The target was NsrR, an HTH-type transcriptional repressor from Gammaproteobacteria: MKLSKQTDYAFRTLIFLGHLPEGQLSTIQHICTYYNISSNHVSKVVMHLVRLGYIEAIRGKGGGIRLCMPAKKISLVDVLKQFETTLKPIDCKEQPCRIIRSCKLKGVLEDALQAFIDTLKPYTLADILDEETRAILLVDK

The starting design was an 83-residue minibinder: GARRVGRRIVRMAEEVDGQGALDYVIVPVLIYIEDAEYDEELRERLEEIAETADSIQENAKSDEEVKENMEKVLAKARELANQ

A model of the two together, with the target as the first chain:
Amino acid sequence: MKLSKQTDYAFRTLIFLGHLPEGQLSTIQHICTYYNISSNHVSKVVMHLVRLGYIEAIRGKGGGIRLCMPAKKISLVDVLKQFETTLKPIDCKEQPCRIIRSCKLKGVLEDALQAFIDTLKPYTLADILDEETRAILLVDK
Amino acid sequence: GARRVGRRIVRMAEEVDGQGALDYVIVPVLIYIEDAEYDEELRERLEEIAETADSIQENAKSDEEVKENMEKVLAKARELANQ
């Protein structure tokens, strides 16, 4: 299974900001430089994270972006669901069933998806931050 | 409408003094683009502003360069404000 680029970049952005001291600002440019990602992609991800209430942009001198809620309140599965719009095994409402009677297949795939979701459900952004990553980010500046 | 959005962007862009403050312009402009579903001309003008700001963000090597190049964003925003 492969997450979309938007989902990948959303988690990278949140992880980067989550490793900063509480309240500390960074910039889209810093994130782009750290991960070697184009600013167009990161800017769009940041815009969506702002709309969703995870990040805020601060104006004025010394402005930038930061988390606007504690990392321990940011559910990994909630973030995933916002950025993975196709997190559904099969859409039986929109498509004719090309492969006959796939009700049994649909059930199995739904169970697998639910197991994936259940695995992520207890985790927050805070659970995936660690001192080794923080040390790396602080050295790189 | 377009005039109001343009005036808001002018106010934000006038305060940009470096990379961090540029984020405060880019993010709302992208939100305006998503919200301008009915108005293709407004979307095109907003996209020009976003592309200009994105170019500054990618190419500027210092806060001073961001500040120096902000007139490019301001010019486009003022055009929108005067429609």

The site comprised the target's helical residues around Ile28 and from Ser39 to Arg51, plus a strand and loop from Ala57 to Ile65. The binder met it mainly through helix 2, with further contacts from helices 1 and 3 and a loop. All structures and binding effects here are model predictions, not experimental findings.

## Candidate 1

Mutating glutamine 19 to leucine and glutamate 34 to aspartate gave a far poorer predicted binder. On helix 2, Gln19 had rested against the target's Gln29, while Glu34 packed on Met47, hydrogen-bonded to His48 and formed a salt bridge with Arg51. No reliable pose emerged. Aspartate may have been too short for those partners, though either mutation could be responsible.

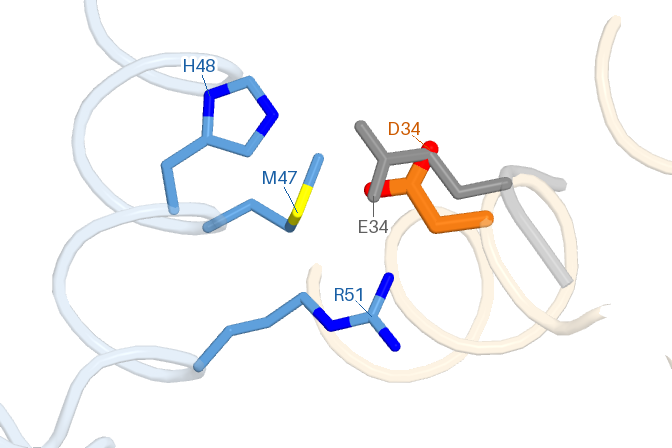
Glutamate 34 to aspartate, overlaid on the earlier pose, with the old side chain gray, the new one orange and the target's Met47, His48 and Arg51 blue. These views use one predicted model apiece and draw its polar contacts as dashes; the text follows the consensus of the predictions, so the two can differ.

## Candidate 2

With glutamate 51 to aspartate and glutamine 57 to alanine, both on helix 3, the ranking was essentially unchanged. Position 51 had no lasting target contact. Alanine gave up Gln57's packing on the target's Ile28 and hydrogen bond to Ser43, only brushing Gln29 and Ser39. The binder's Glu58 also lost its bond to Ser39, so these contacts appeared dispensable.

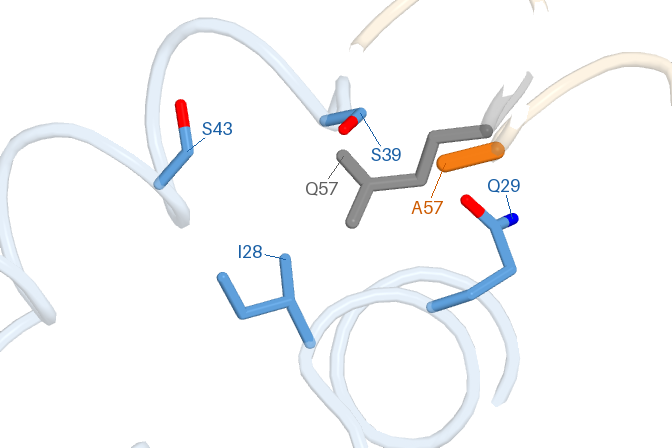
Glutamine 57 to alanine near the target's Ile28, Gln29, Ser39 and Ser43.

## Candidate 3

Changing tyrosine 24 to glutamine and glutamate 58 to lysine was predicted to weaken binding greatly. Tyr24, on helix 2, had lain across the target's Ala57, Ile58 and Arg59, and Glu58 had hydrogen-bonded to Ser39. The new pose was uncertain, perhaps because glutamine lacked the ring's broad packing surface.

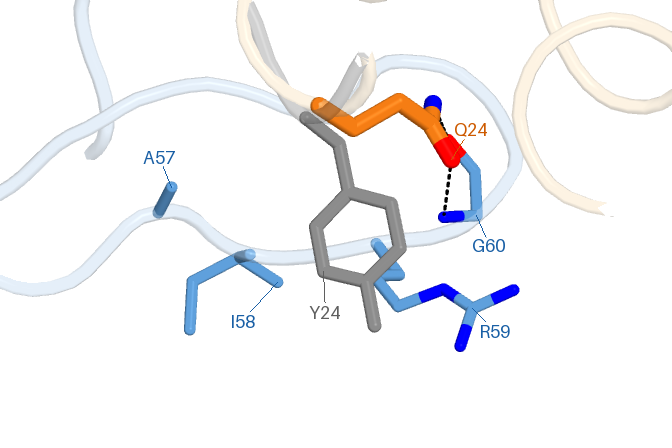
Tyrosine 24 to glutamine beside the target's Ala57 through Gly60.

## Candidate 4

Tyrosine 24 to phenylalanine with isoleucine 31 to glutamate scored far below the running best. The binder could not be placed confidently. Phenylalanine kept the ring but lacked its hydroxyl. The more drastic change, in chemical terms, put a charge on helix 2 where Ile31 had packed against the target's Met47 and Arg51.

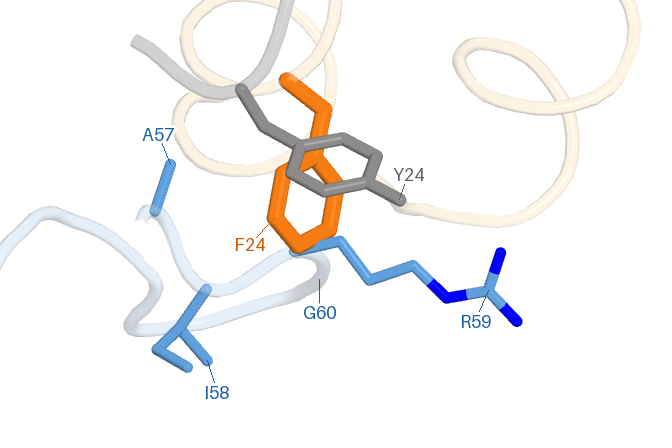
Tyrosine 24 to phenylalanine, overlaid on the earlier pose near the target's Ala57 through Gly60.

## Candidate 5

For arginine 11 to glutamate and glutamine 57 to leucine, the predicted effect was strongly negative. Arg11, on helix 1, had no stable target contact, and no dependable pose resulted. Leucine could not hydrogen-bond to the target's Ser43, but neither could the tolerated alanine. Leucine's bulk or the charge reversal may have mattered more.

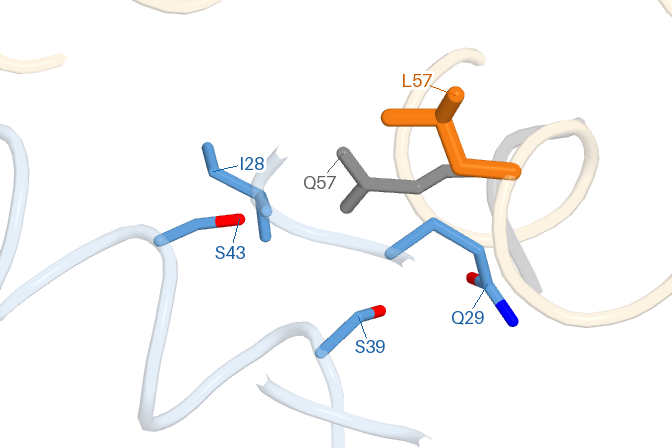
Glutamine 57 to leucine, overlaid on the earlier pose near the target's Ile28 and Ser43.

## Candidate 6

Leucine 30 to lysine and glutamate 34 to proline together ranked far worse. Leu30 had packed on the target's Ser43, Lys44 and Met47, next to Glu34's contacts with His48 and Arg51. The prediction found no convincing pose. Lysine plausibly met repulsion from this basic patch, and proline may have distorted helix 2.

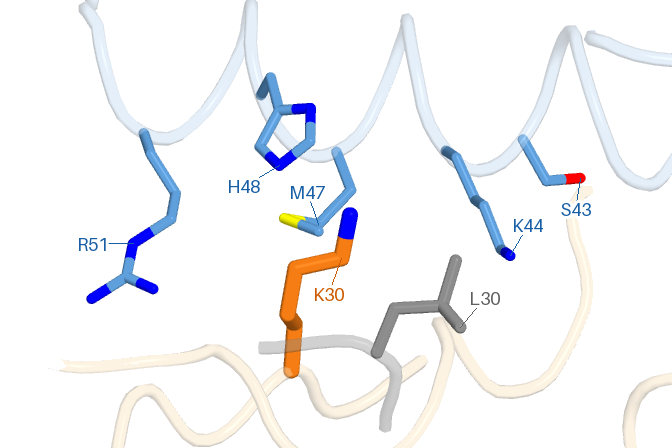
Leucine 30 to lysine, overlaid on the earlier pose near the target's Ser43, Lys44 and Met47.

## Candidate 7

Mutating tyrosine 38 to aspartate and aspartate 54 to leucine gave a better predicted binder, which became the running best. Loop position 38 made no persistent target contact. On helix 3, Asp54's hydrogen bond to the target's Ser39 gave way to light contact with Ser39, Asn40 and Ser43. The binder also lost Glu34's packing on Met47 and Glu58's bond to Ser39, so the contacts did not explain the gain.

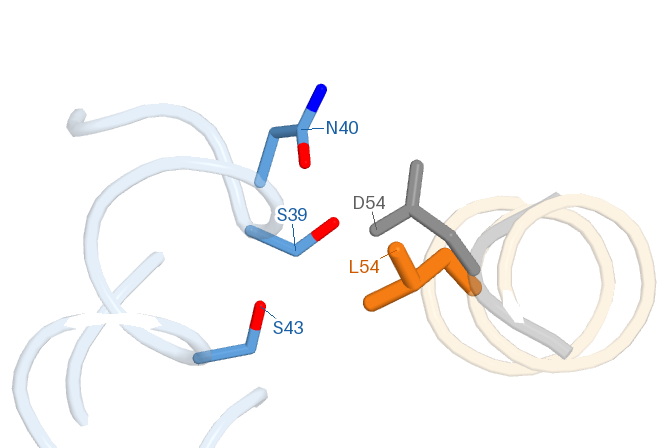
Aspartate 54 to leucine beside the target's Ser39, Asn40 and Ser43.

## Candidate 8

Aspartate 23 to asparagine with tyrosine 24 to lysine was predicted to weaken binding sharply. Asp23, on helix 2, had packed on the target's Thr27, Ile28 and Ile65 and hydrogen-bonded to Ile28's backbone. The pose became unreliable. Asparagine may have been a weaker acceptor, while lysine replaced a ring with a positive charge beside the target's Arg59.

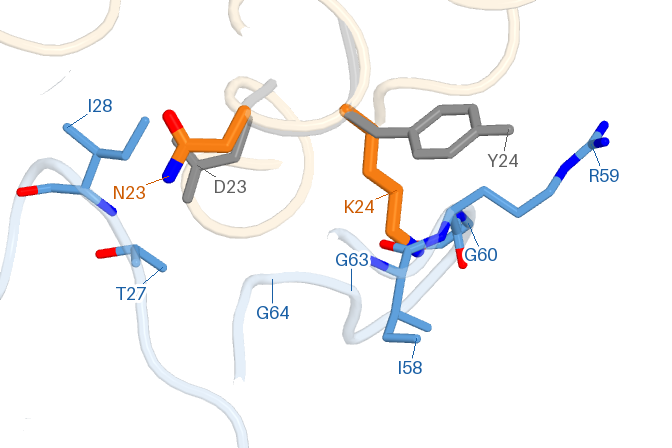
Aspartate 23 to asparagine and tyrosine 24 to lysine, overlaid on the earlier pose near the target's Thr27, Ile28, Ile58 and Arg59.

## Candidate 9

The pairing of aspartate 23 to histidine and leucine 54 to glutamine scored far below the running best. No clear placement was found. Leu54 had only grazed the target, so the likelier cause was a bulky histidine disrupting Asp23's bond to the target's Ile28 backbone.

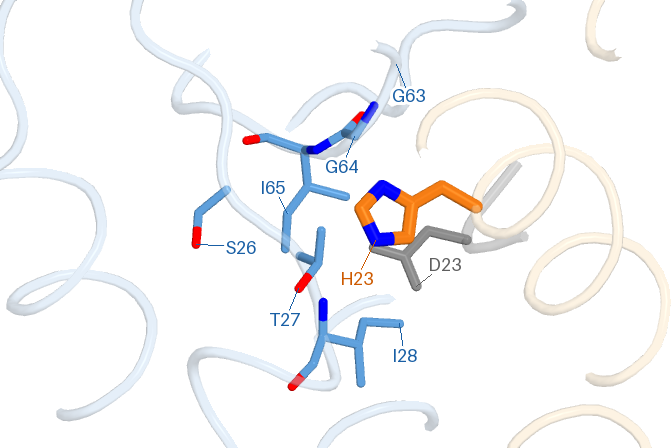
Aspartate 23 to histidine, overlaid on the earlier pose near the target's Thr27, Ile28 and Ile65.

## Candidate 10

Glutamate 15 to arginine and leucine 54 to isoleucine made a much poorer predicted binder. Its position on the target was uncertain. Glu15, on helix 1, had formed a salt bridge with the target's Arg59, and reversing that charge probably cost more than reshaping the lightly engaged Leu54.

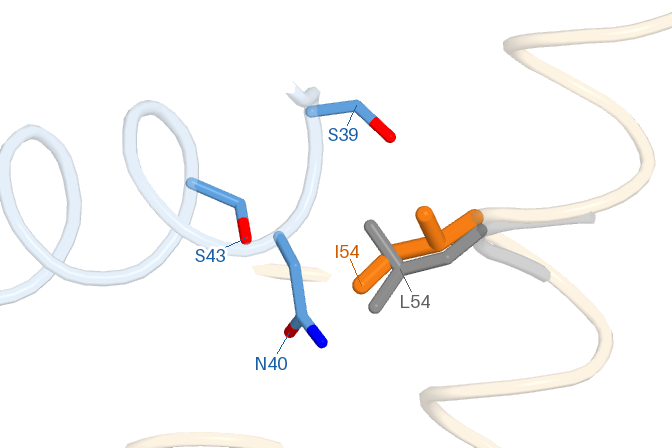
Leucine 54 to isoleucine, overlaid on the earlier pose near the target's Ser39, Asn40 and Ser43.

## Candidate 11

With aspartate 17 to glutamate and isoleucine 31 to glutamate, the design ranked far worse. Loop residue Asp17 had packed on the target's Lys61, which the longer glutamate only skimmed. Glu31 still met Met47, though a charge presumably suited that nonpolar neighbor poorly. The binder's Gln19 and Gln57 also lost their packing on Gln29 and Ile28, respectively.

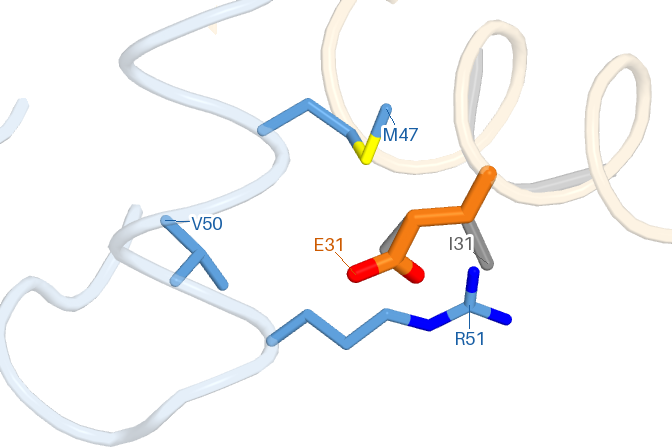
Isoleucine 31 to glutamate beside the target's Met47, Val50 and Arg51.

## Candidate 12

The predicted effect of arginine 7 to lysine and threonine 52 to isoleucine was positive, and both joined the running best. Neither position, on helices 1 and 3 respectively, touched the target consistently before or after. Any benefit was presumably indirect, perhaps through the binder's own fold.

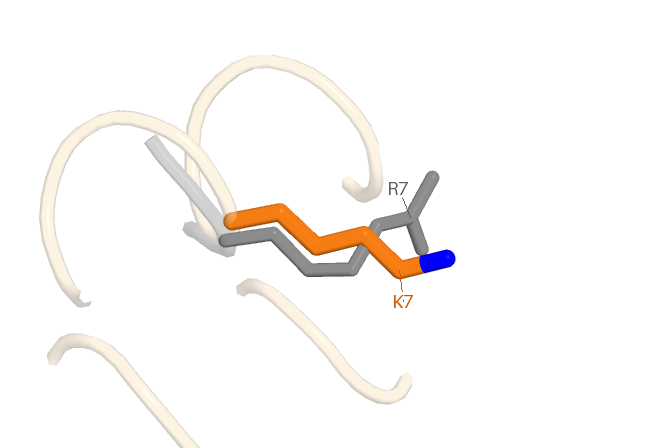
Arginine 7 to lysine, with no target residue close enough to show.

## Candidate 13

Glutamate 58 to glutamine with alanine 75 to glutamate ranked worse. Glu58's hydrogen bond to the target's Ser39, present again in the running best, faded to a light touch. Position 75, on helix 4, made no regular target contact. That bond had been lost before without penalty, so the contacts left this drop unexplained.

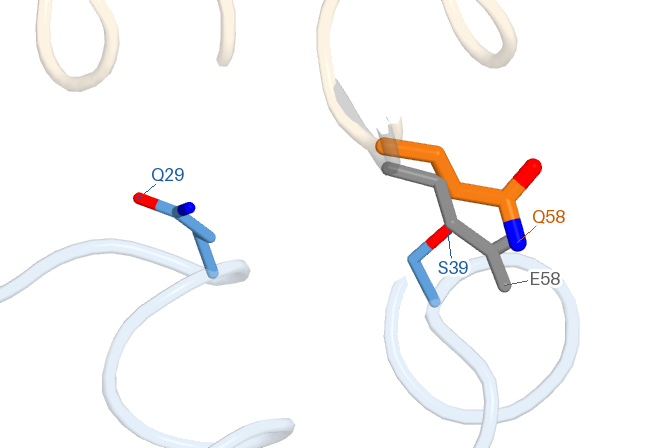
Glutamate 58 to glutamine near the target's Gln29 and Ser39.

## Candidate 14

Changing valine 27 to leucine and isoleucine 31 to glutamine gave a poorer predicted binder. On helix 2, Val27 had packed on the target's Met47 and Val50; leucine kept Met47 but traded Val50 for Ile28 and Val46. Gln31 retained Met47 and lost Arg51. The original branched, nonpolar pair probably fitted this surface better.

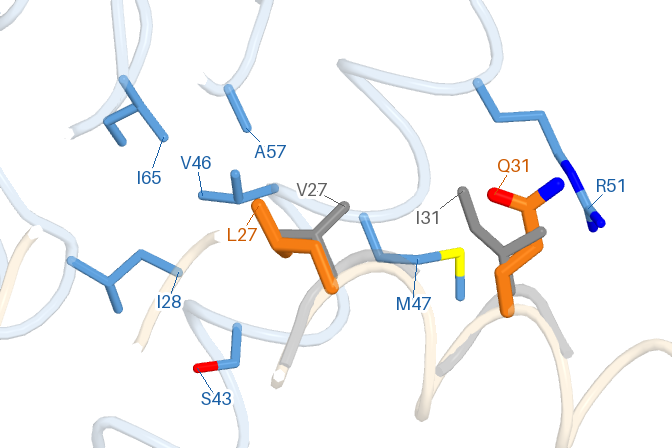
Valine 27 to leucine and isoleucine 31 to glutamine near the target's Ile28, Val46, Met47 and Arg51.

## Candidate 15

Alanine 21 to serine and glutamate 64 to lysine scored about level with the running best, which was kept. Ala21, on helix 2, had brushed the target's Gly60 and Gly63, and the similarly small serine added only faint contact with Gly64. Binder position 64, on helix 4, formed no lasting target contact.

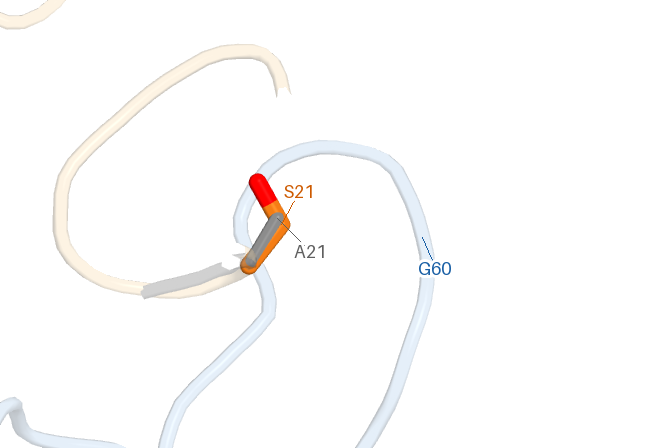
Alanine 21 to serine beside the target's Gly60.

## Candidate 16

Mutating aspartate 23 to glutamate and aspartate 35 to threonine was predicted to weaken binding severely. No trustworthy pose remained. Glutamate kept the charge but may have been too long for the bond to the target's Ile28 backbone. Threonine, on helix 2, could not replace Asp35's salt bridge with the target's Arg51.

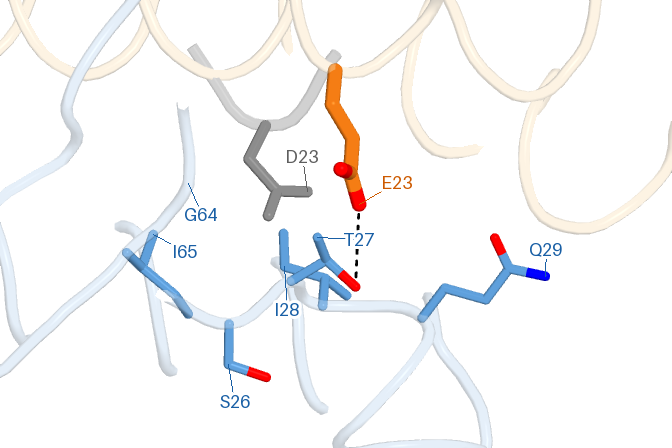
Aspartate 23 to glutamate, overlaid on the earlier pose near the target's Thr27, Ile28 and Gln29.

## Candidate 17

Tyrosine 24 to isoleucine with isoleucine 31 to phenylalanine ranked far worse. The pose was again doubtful. Both positions stayed hydrophobic, suggesting that shape mattered: isoleucine may have covered too little of the target's Ala57 through Arg59, or phenylalanine may have crowded Met47 and Arg51.

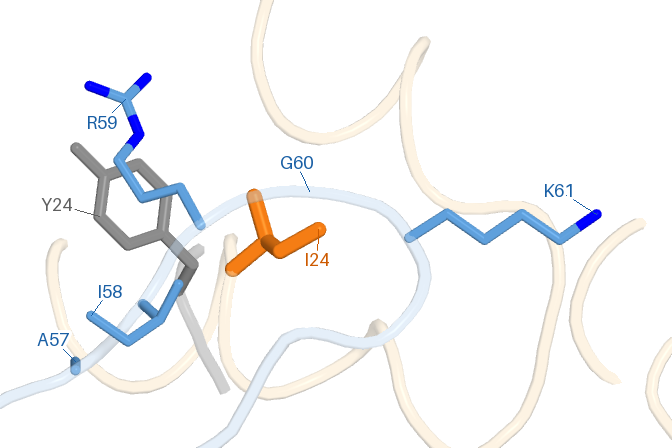
Tyrosine 24 to isoleucine, overlaid on the earlier pose near the target's Ala57 through Lys61.

## Candidate 18

Proline 28 to glutamate with glutamate 58 to glutamine scored above the running best and replaced it. Position 28 had no stable target contact, and Gln58 swapped the hydrogen bond to the target's Ser39 for slight contact with Ser39 and Asn40. The binder's Asp17 gained a hydrogen bond to the target's Gly62 backbone, although the binder's Arg8 and Arg11 now sat near the like-charged Arg59. Since Gln58 also appeared in candidate 13, its partner mutations likely made the difference, with proline's removal perhaps steadying helix 2.

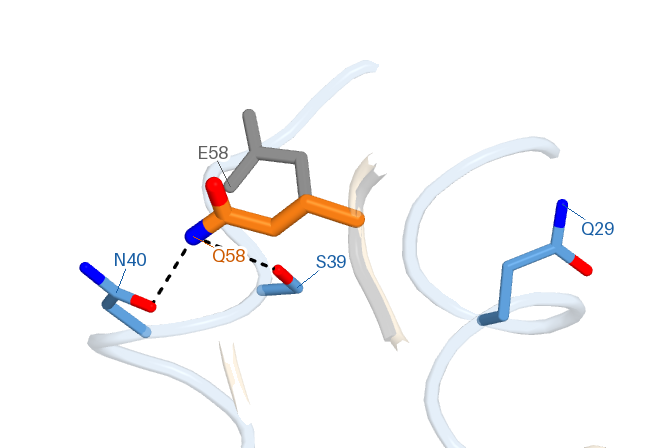
Glutamate 58 to glutamine near the target's Gln29, Ser39 and Asn40.

## The final design

Candidate 18 was best overall, ranking far better than the start with a confidently predicted interface. It carried Lys7, Glu28, Asp38, Ile52, Leu54 and Gln58: GARRVGKRIVRMAEEVDGQGALDYVIVEVLIYIEDAEDDEELRERLEEIAEIALSIQQNAKSDEEVKENMEKVLAKARELANQ

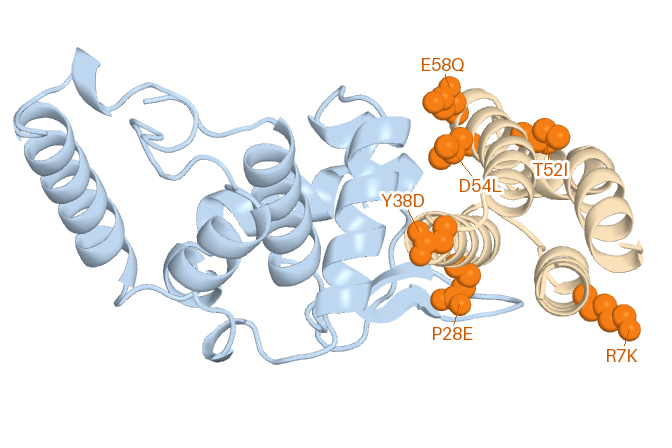
The final complex, with the target pale blue, the binder pale orange and mutated side chains as orange spheres.

## What the predictions favored

Mutations came in pairs, so preferences at single positions remain inferences. The predictions favored an intact contact face on helix 2. That meant a short acidic Asp23 at the target's Ile28 backbone, Tyr24's ring across Ala57 through Arg59, and the aliphatic Val27, Leu30 and Ile31 around Met47.

Around that core, the favored binder residues were acidic: Glu34 and Asp35 facing the target's Arg51, Glu15 facing Arg59, and Asp17 at Lys61 and Gly62. The predictions argued against positive charges facing these basic residues, polar replacements in the hydrophobic core, and resizing positions 23, 24 or 31. Helix 3's hydrogen bonds looked more expendable, and the gains came from mutating positions at the edge of the interface or away from it.